The binder covers a patch of short helices and loops on its target, a protein identified only as a cytoplasmic protein. Tryptophans and aliphatic side chains lie here beside a glycine-rich loop, an arginine and the end of the chain.

The target sequence is: MQTFMPYPEFKKSAKCLDFRRLGKQRVEAMQVHRIVSGKRTEGGWINHPAVRMWWGSQDALAAYHNAMLYEWIYRGYINNMPKIPHAVDYVMPEFIGNKKFHDSHKSNLLNKDFDYYKKFGWSVERDMPYYWPVQ

The starting binder is an antibody Fv: VH: QVHLQQSGAELMKPGASVKISCKATGYTSTDYLMEWVKQRPGHGLEWLGEISPSIGYIHYNEKFKGKATFTTDTSSNTAYMQLSSLTSEDSAVYYCSRYEFDTPDQYWGQGTSVTVSS VL: DIVMTQATPSIPVTPGESVSISCRSNKSVVRFGNLYLLYWFLQRPGQSPRLLIFRATNRASGVPDRFSGSGSGTAFTLRISRVEAADVGIYFCLQLSKTPHTFGAGTKLELK

Predicted starting complex, target first:
């Protein structure tokens, strides 16, 4: 489980994702949002670093989800998921803009599909572990 | 159900290192968070840090950074904690504790007693 | 760091009584709206801790309904109705909302 962010801008991150990552991100971001908004309280996923990093940032995560959804629709794929309402003036979580965080996501995307992601010209170490911005 | 079996008691000299194992049996998955906890009489329970091997996540309590080192061997379903440069302050019972991601279930090992002669 | 305080170190009980054990934090443990990452454990003599309550109010598997958790923000309570002899031991609270994760000092429940 991960919310891919090669770039600090949610729209730019959505535009660079391959169709498999983009398709998964719509679903996974919604699932994380249900946990961090208190709508889903069962299970142990609340302890996962990918969920813990969004603590206190549910509106920003909704904006992330909606950016993935807009890009999915823009590419012409069939969509049956709703947008998530959120405050217009939400605050970005502190990990947004952290170079180590974003570079770790670029590195892992290159490992998932080098032939697709090489076109972005990212100059990052290969095989970087994810940077997990949990408090 | 998961069962956590820790290695046996250790009697150590000051300055040595010790490595404690925590082997998981039963239903096994790499989707977990393993925590390490220190218990001394009069000092209660202290969290040493946590590791999740499937996602490459590790976090040490700053108080124990450099003292404790966490590793895993996923092929044997075993987590390890090494304590370095032992002193009498390291004499304690050490627990591994495991949280599953798919369920709210949580498991504890039986504890490993480490005694450092002073 | 979040400091967890269990102000009562020991409570003497007679079987059949009801008791409450308190846990307070110096900072809010709420991270997801009203979700409280506050956990209760029992450690019987010579045993490892056992999870009783997760997320302030939810009983762990196999825990009788005479155990209940309540509270919010910085103040939490574990209630044990109809105490049994097997309930003796030390009860710890634990917060998982911020690293380092921290325990209360414990409250010992012992027979009169």
């Amino acid at each position: 489980m991960q919310t891919f962010m090669p770039y600090p801008e949610f729209k730019k991150s959505a535009k660079c994702l391959d169709f498999r990552r983009l398709g998964k991100q719509r679903v996974e971001a919604m699932q994380v949002h249900r946990i961090v908004s208190g709508k889903r309280t069962e299970g142990g996923w609340i302890n996962h670093p990918a969920v813990r990093m969004w603590w206190g940032s549910q509106d920003a995560l909704a904006a992330y989800h909606n950016a993935m959804l807009y890009e999915w629709i823009y590419r012409g794929y069939i969509n049956n998921m709703p947008k998530i309402p959120h405050a217009v003036d939400y605050v970005m979580p502190e990990f947004i803009g952290n170079k180590k965080f974003h570079d770790s996501h670029k590195s892992n995307l290159l490992n998932k599909d080098f032939d697709y992601y090489k076109k972005f010209g990212w100059s990052v170490e290969r095989d970087m572990p994810y940077y997990w911005p949990v408090q | 159900q998961v069962h956590l079996q820790q290695s046996g008691a250790e009697l150590m000299k000051p300055g040595a290192s010790v490595k404690i194992s925590c082997k998981a049996t039963g239903y096994t998955s790499t989707d977990y968070l393993m925590e390490w906890v220190k218990q001394r009489p009069g000092h209660g329970l202290e969290w040493l840090g946590e590791i999740s091997p499937s996602i490459g996540y590790i976090h040490y309590n700053e108080k124990f950074k450099g003292k404790a080192t966490f590793t895993t061997d996923t092929s044997s379903n075993t987590a390890y904690m090494q304590l370095s440069s032992l002193t009498s302050e390291d004499s304690a019972v050490y627990y591994c504790s495991r949280y599953e991601f798919d369920t709210p279930d949580q498991y504890w090992g039986q504890g490993t007693s480490v005694t450092v002669s002073s | 760091d979040i400091v967890m305080t269990q102000a009562t170190p020991s409570i003497p009980v007679t079987p059949g009584e009801s008791v409450s054990i308190s846990c307070r934090s110096n900072k809010s443990v709420v991270r997801f709206g009203n979700l409280y990452l506050l956990y209760w454990f029992l450690q019987r003599p010579g045993q490892s801790p056992r999870l009783l309550i997760f997320r302030a109010t939810n009983r762990a598997s196999g825990v009788p309904d005479r155990f209940s958790g309540s509270g919010s923000g910085t103040a939490f309570t574990l209630r044990i109705s109809r105490v049994e002899a097997a309930d003796v031991g030390i009860y710890f609270c634990l917060q998982l909302s911020k690293t380092p994760h921290t325990f209360g000092a414990g409250t010992k429940l012992e027979l009169k």

All structures and binding effects described here are predicted by computation, and none has been measured in a laboratory. Binder residues carry H: for the heavy chain or L: for the light chain, and target residues have no prefix. Numbering runs sequentially along each chain. Each round tests a mutation against the best design so far, called the reference, which at first is the starting Fv.

Round 1 tests L:L96Y, and the predicted effect on binding is unfavorable. The leucine, in CDR-L3, only grazes N47 and W55. With tyrosine there, the complex cannot be modelled reliably. The larger ring may not fit, but there are no trustworthy new contacts to confirm this, and leucine stays.

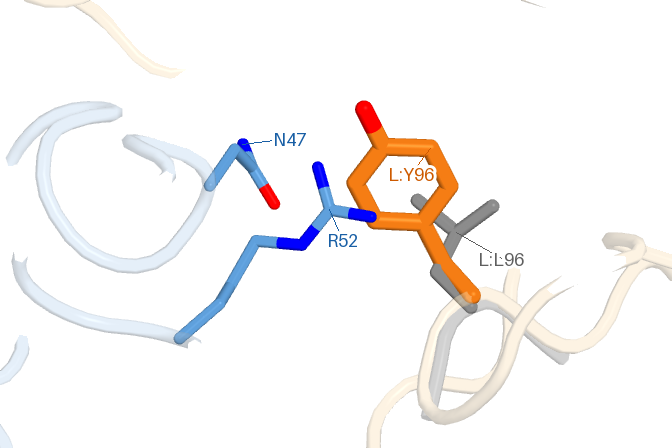
L:L96Y near N47 and R52, with the old side chain in gray, the new one in orange and target residues in blue. Each close-up shows one of several predicted models, with close polar atoms joined by dashes; the text follows the consensus of the predictions, so the two can differ.

In round 2, H:E100Y is predicted to be highly detrimental to binding. This CDR-H3 glutamate makes only marginal contact with G44, and the variant yields no dependable bound structure. So slight a contact does not explain so large a loss, although the glutamate might help shape its loop. The mutation is discarded.

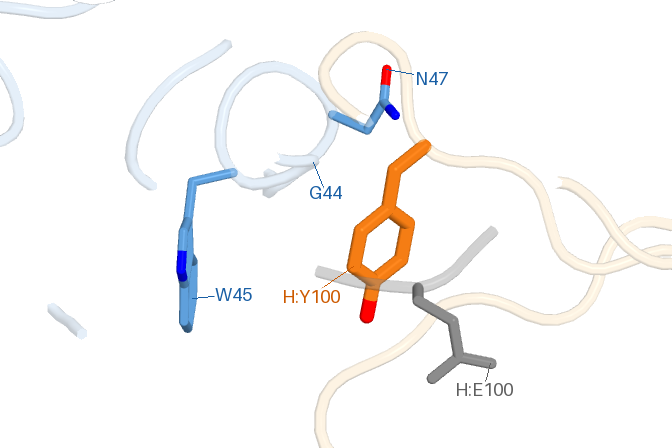
H:E100Y beside G44, W45 and N47, with the variant laid onto the earlier design's pose.

Round 3 introduces L:F32L, and the result is an improvement in computed binding. The CDR-L1 phenylalanine rests on a hydrophobic patch formed by V36, I46, V51 and W55. Leucine gives up V51 but keeps the rest, which suggests that a smaller, more flexible nonpolar side chain fits this surface more comfortably than a flat ring. The variant becomes the reference.

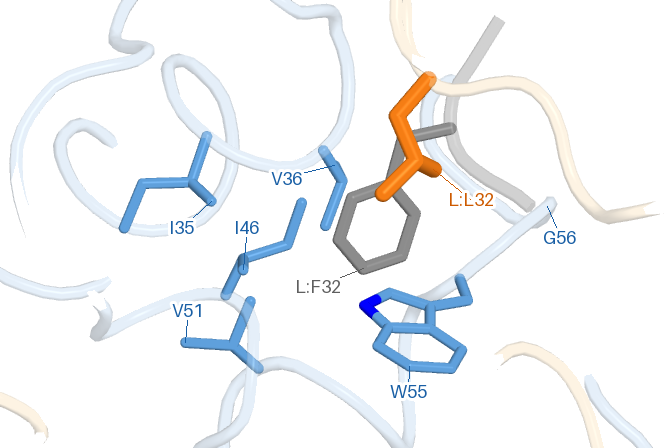
L:F32L among V36, I46, V51, W55 and neighboring target residues.

With H:Y57F in round 4, predicted affinity is essentially unaltered. Either ring at this CDR-H2 position lies against P49, W132 and V134. The packing thus appears to come from the ring, with little help from the hydroxyl. The reference keeps its tyrosine.

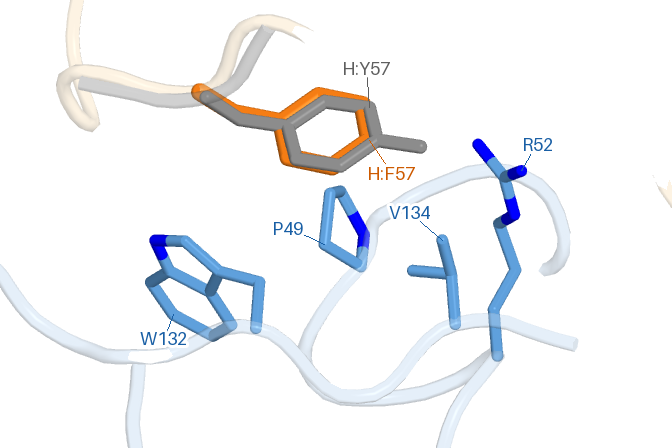
H:Y57F with P49, R52, W132 and V134.

Relative to the reference, L:L96R in round 5 makes the Fv a poorer predicted binder. Leucine brushes N47 and W55, whereas arginine brushes only W55. Contacts also shift in CDR-H3: H:Y99 now packs against N47, while H:F101 loses its packing with N47 and H:P104 its packing with G43. A long, charged side chain may disturb the neighboring loop, and the mutation is dropped.

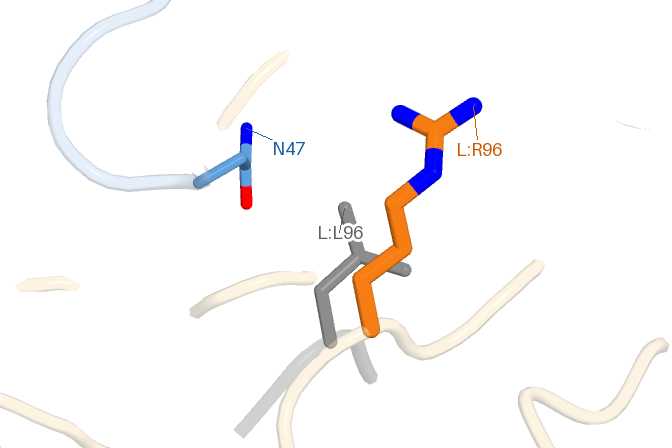
L:L96R shown with N47 of the target.

For modelled binding, H:G56F in round 6 is neutral. The CDR-H2 glycine is at the limit of contact with W132, and so is the phenylalanine. The added ring apparently finds no target surface to bury itself against, so glycine remains.

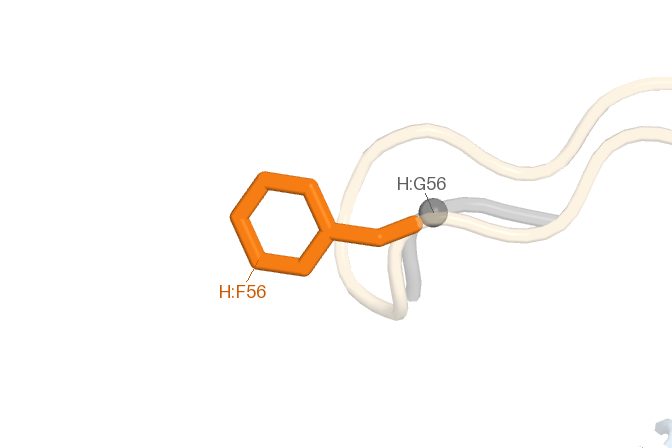
H:G56F, with no target residue close enough to be drawn.

Introducing L:T99S in round 7 brings a steep decline in predicted binding. The CDR-L3 threonine engages Q135, the target's terminal residue, through backbone-to-backbone hydrogen bonding, a side-chain hydrogen bond to its backbone, and packing. Serine retains only the link between backbones. Although it too has a hydroxyl, it lacks the methyl group that probably supplies packing and helps orient that hydroxyl. Threonine is kept.

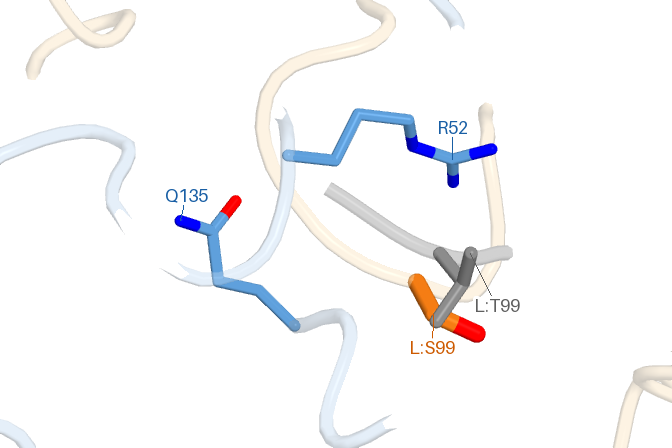
L:T99S beside R52 and Q135.

In round 8, H:L33A leaves expected affinity compromised. The CDR-H1 leucine lightly touches N47 and R52, while alanine makes no consistent contact with the target. The leucine's bulk may fill space at the interface or support adjacent loops. The reference is unchanged.

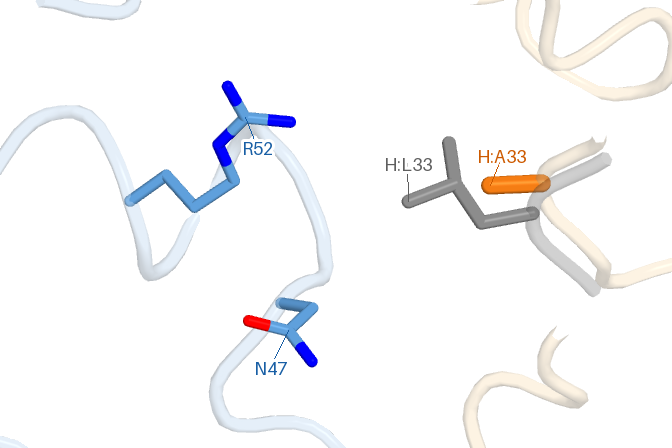
H:L33A with N47 and R52.

Round 9 tests H:D102K, which makes the Fv a better predicted binder than the reference. The CDR-H3 aspartate forms a hydrogen bond with W45, whereas lysine merely skims G43, G44 and W45. These contacts do not account for the gain. Reversing the charge may improve the local electrostatics or avoid the cost of stripping water from a carboxylate. H:K102 is carried forward alongside L:L32.

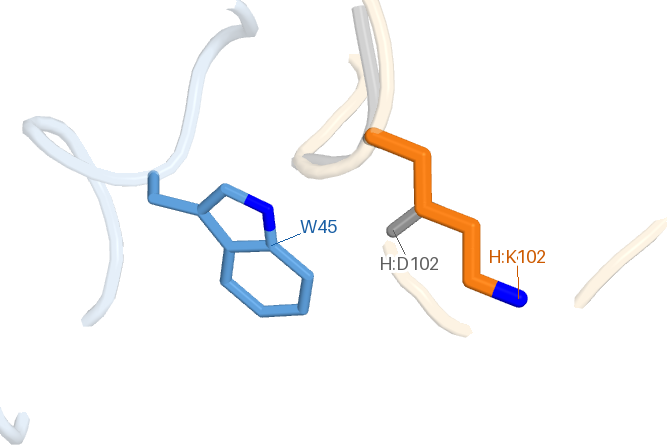
H:D102K next to W45 of the target.

For H:Y99E in round 10, the prediction is strongly unfavorable. Tyrosine and glutamate at this CDR-H3 position both make only glancing contact with N47, so the contacts offer no explanation. Possibly the ring braces the loop, or a negative charge is poorly accommodated in its place. Tyrosine stays.

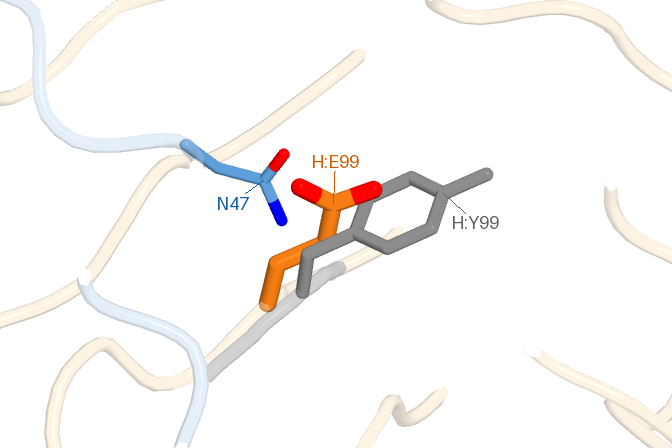
H:Y99E shown with N47.

Round 11 repeats L:T99S, now in the presence of H:K102, and it is detrimental to computed binding. Serine again preserves the backbone pairing with Q135 while losing the side-chain hydrogen bond and the packing. The penalty is clear, though smaller than before. Its appearance in both backgrounds supports a specific role for threonine, which is retained.

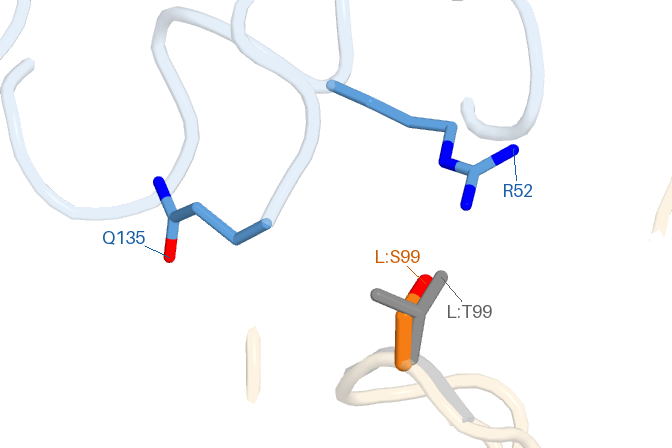
L:T99S with target residues R52 and Q135.

Reintroducing H:Y57F in round 12 gives no appreciable shift in predicted binding. Phenylalanine once more reproduces the tyrosine's contacts with P49, W132 and V134. The hydroxyl seems dispensable in this background too, but removing it offers no advantage, and the reference stands.

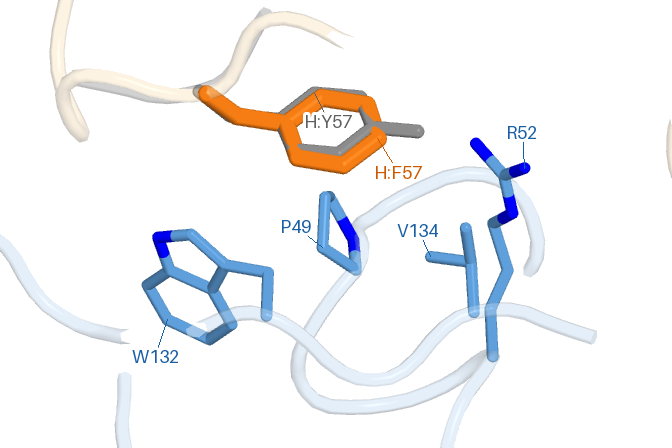
H:Y57F alongside P49, R52, W132 and V134.

With H:L33E in round 13, modelled affinity is severely compromised. In place of the leucine's faint contacts with N47 and R52, glutamate forms a salt bridge with R52, and H:K102 gains packing against W45. However, H:E50 already pairs with R52 in the reference. Another carboxylate nearby may cost more in repulsion and desolvation than its bridge returns. Taken with the alanine result, this suggests a need for nonpolar bulk, and leucine is kept.

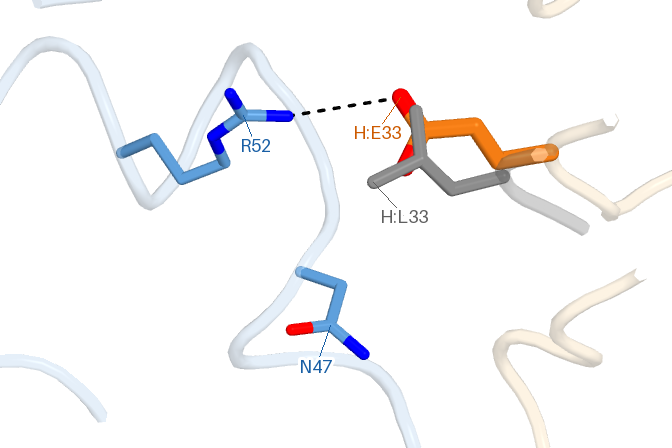
H:L33E beside N47 and R52.

Compared with the reference, H:E50Q in round 14 is expected to give a poorer binder. The CDR-H2 glutamate forms a salt bridge with R52, while glutamine, similar in size but uncharged, only grazes V134. A new backbone hydrogen bond appears between L:L96 and R52, but it seems not to make up for the lost charge pair. Glutamate remains.

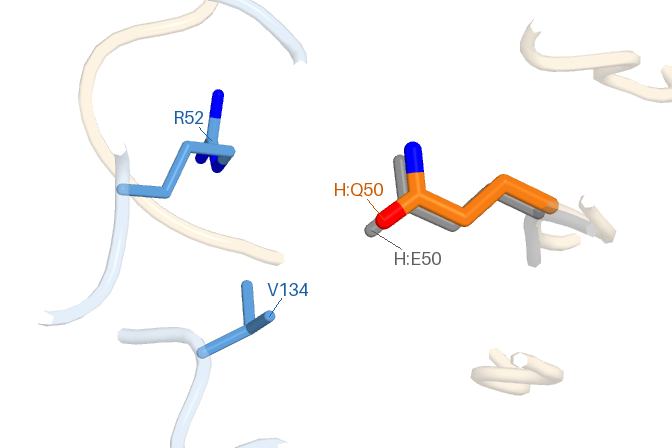
H:E50Q with R52 and V134.

Round 15 tests L:L32I, and its predicted effect on binding is favorable. In the model of the current reference, the leucine lies against Q58, away from its partners of round 3. Isoleucine packs against V36, I46 and W55. Elsewhere, H:K102 gains packing with W45, and L:Y39 gains a hydrogen bond to N47. Branching closer to the backbone may seat this side chain more steadily on the hydrophobic patch. The mutation is adopted.

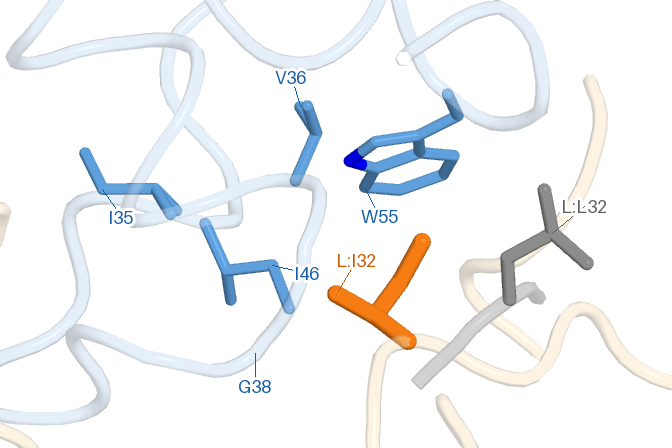
L:L32I among I35, V36, G38, I46 and W55, with the old binder laid onto the new pose.

The best design overall combines H:D102K with L:F32I, the latter reached by way of leucine. It is predicted to bind far better than the starting Fv, and its interface is modelled with confidence.

Its sequence is: VH: QVHLQQSGAELMKPGASVKISCKATGYTSTDYLMEWVKQRPGHGLEWLGEISPSIGYIHYNEKFKGKATFTTDTSSNTAYMQLSSLTSEDSAVYYCSRYEFKTPDQYWGQGTSVTVSS VL: DIVMTQATPSIPVTPGESVSISCRSNKSVVRIGNLYLLYWFLQRPGQSPRLLIFRATNRASGVPDRFSGSGSGTAFTLRISRVEAADVGIYFCLQLSKTPHTFGAGTKLELK

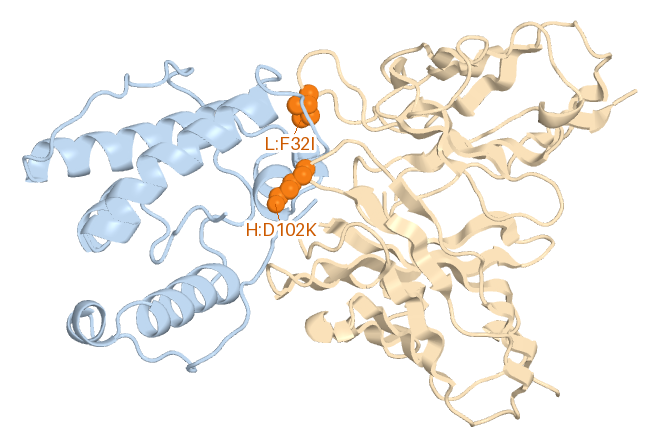
The whole final complex, with the target in pale blue, the binder in pale orange and side chains that differ from the start as orange spheres.

Against this target, the predictions favor an aliphatic side chain at L:32, with isoleucine the best of those tried, to cover V36, I46 and W55. They favor glutamate at H:50 to pair with R52, and threonine at L:99 to hold Q135. At H:57, tyrosine and phenylalanine serve about equally against P49, W132 and V134. At H:102, beside W45, lysine is preferred to aspartate.

Much of the remaining interface comes from residues that no round varies, so their roles rest on the model alone. H:F101 and H:T103 hydrogen-bond to the backbone around G44, with H:F101 also packing against W45, N47 and H48. H:I55 covers H48, P49 and W132, L:L37 meets I46 and W55, and L:R55 bonds to the backbone of T41 and G43.

The predictions argue against serine at L:99 and glutamine at H:50, conservative as those mutations look, and against treating lightly contacting residues as free to change. They disfavor tyrosine or arginine at L:96, alanine or glutamate at H:33, glutamate at H:99 and tyrosine at H:100. The favored binder keeps the original residues at these positions, even where a replacement offers a new salt bridge.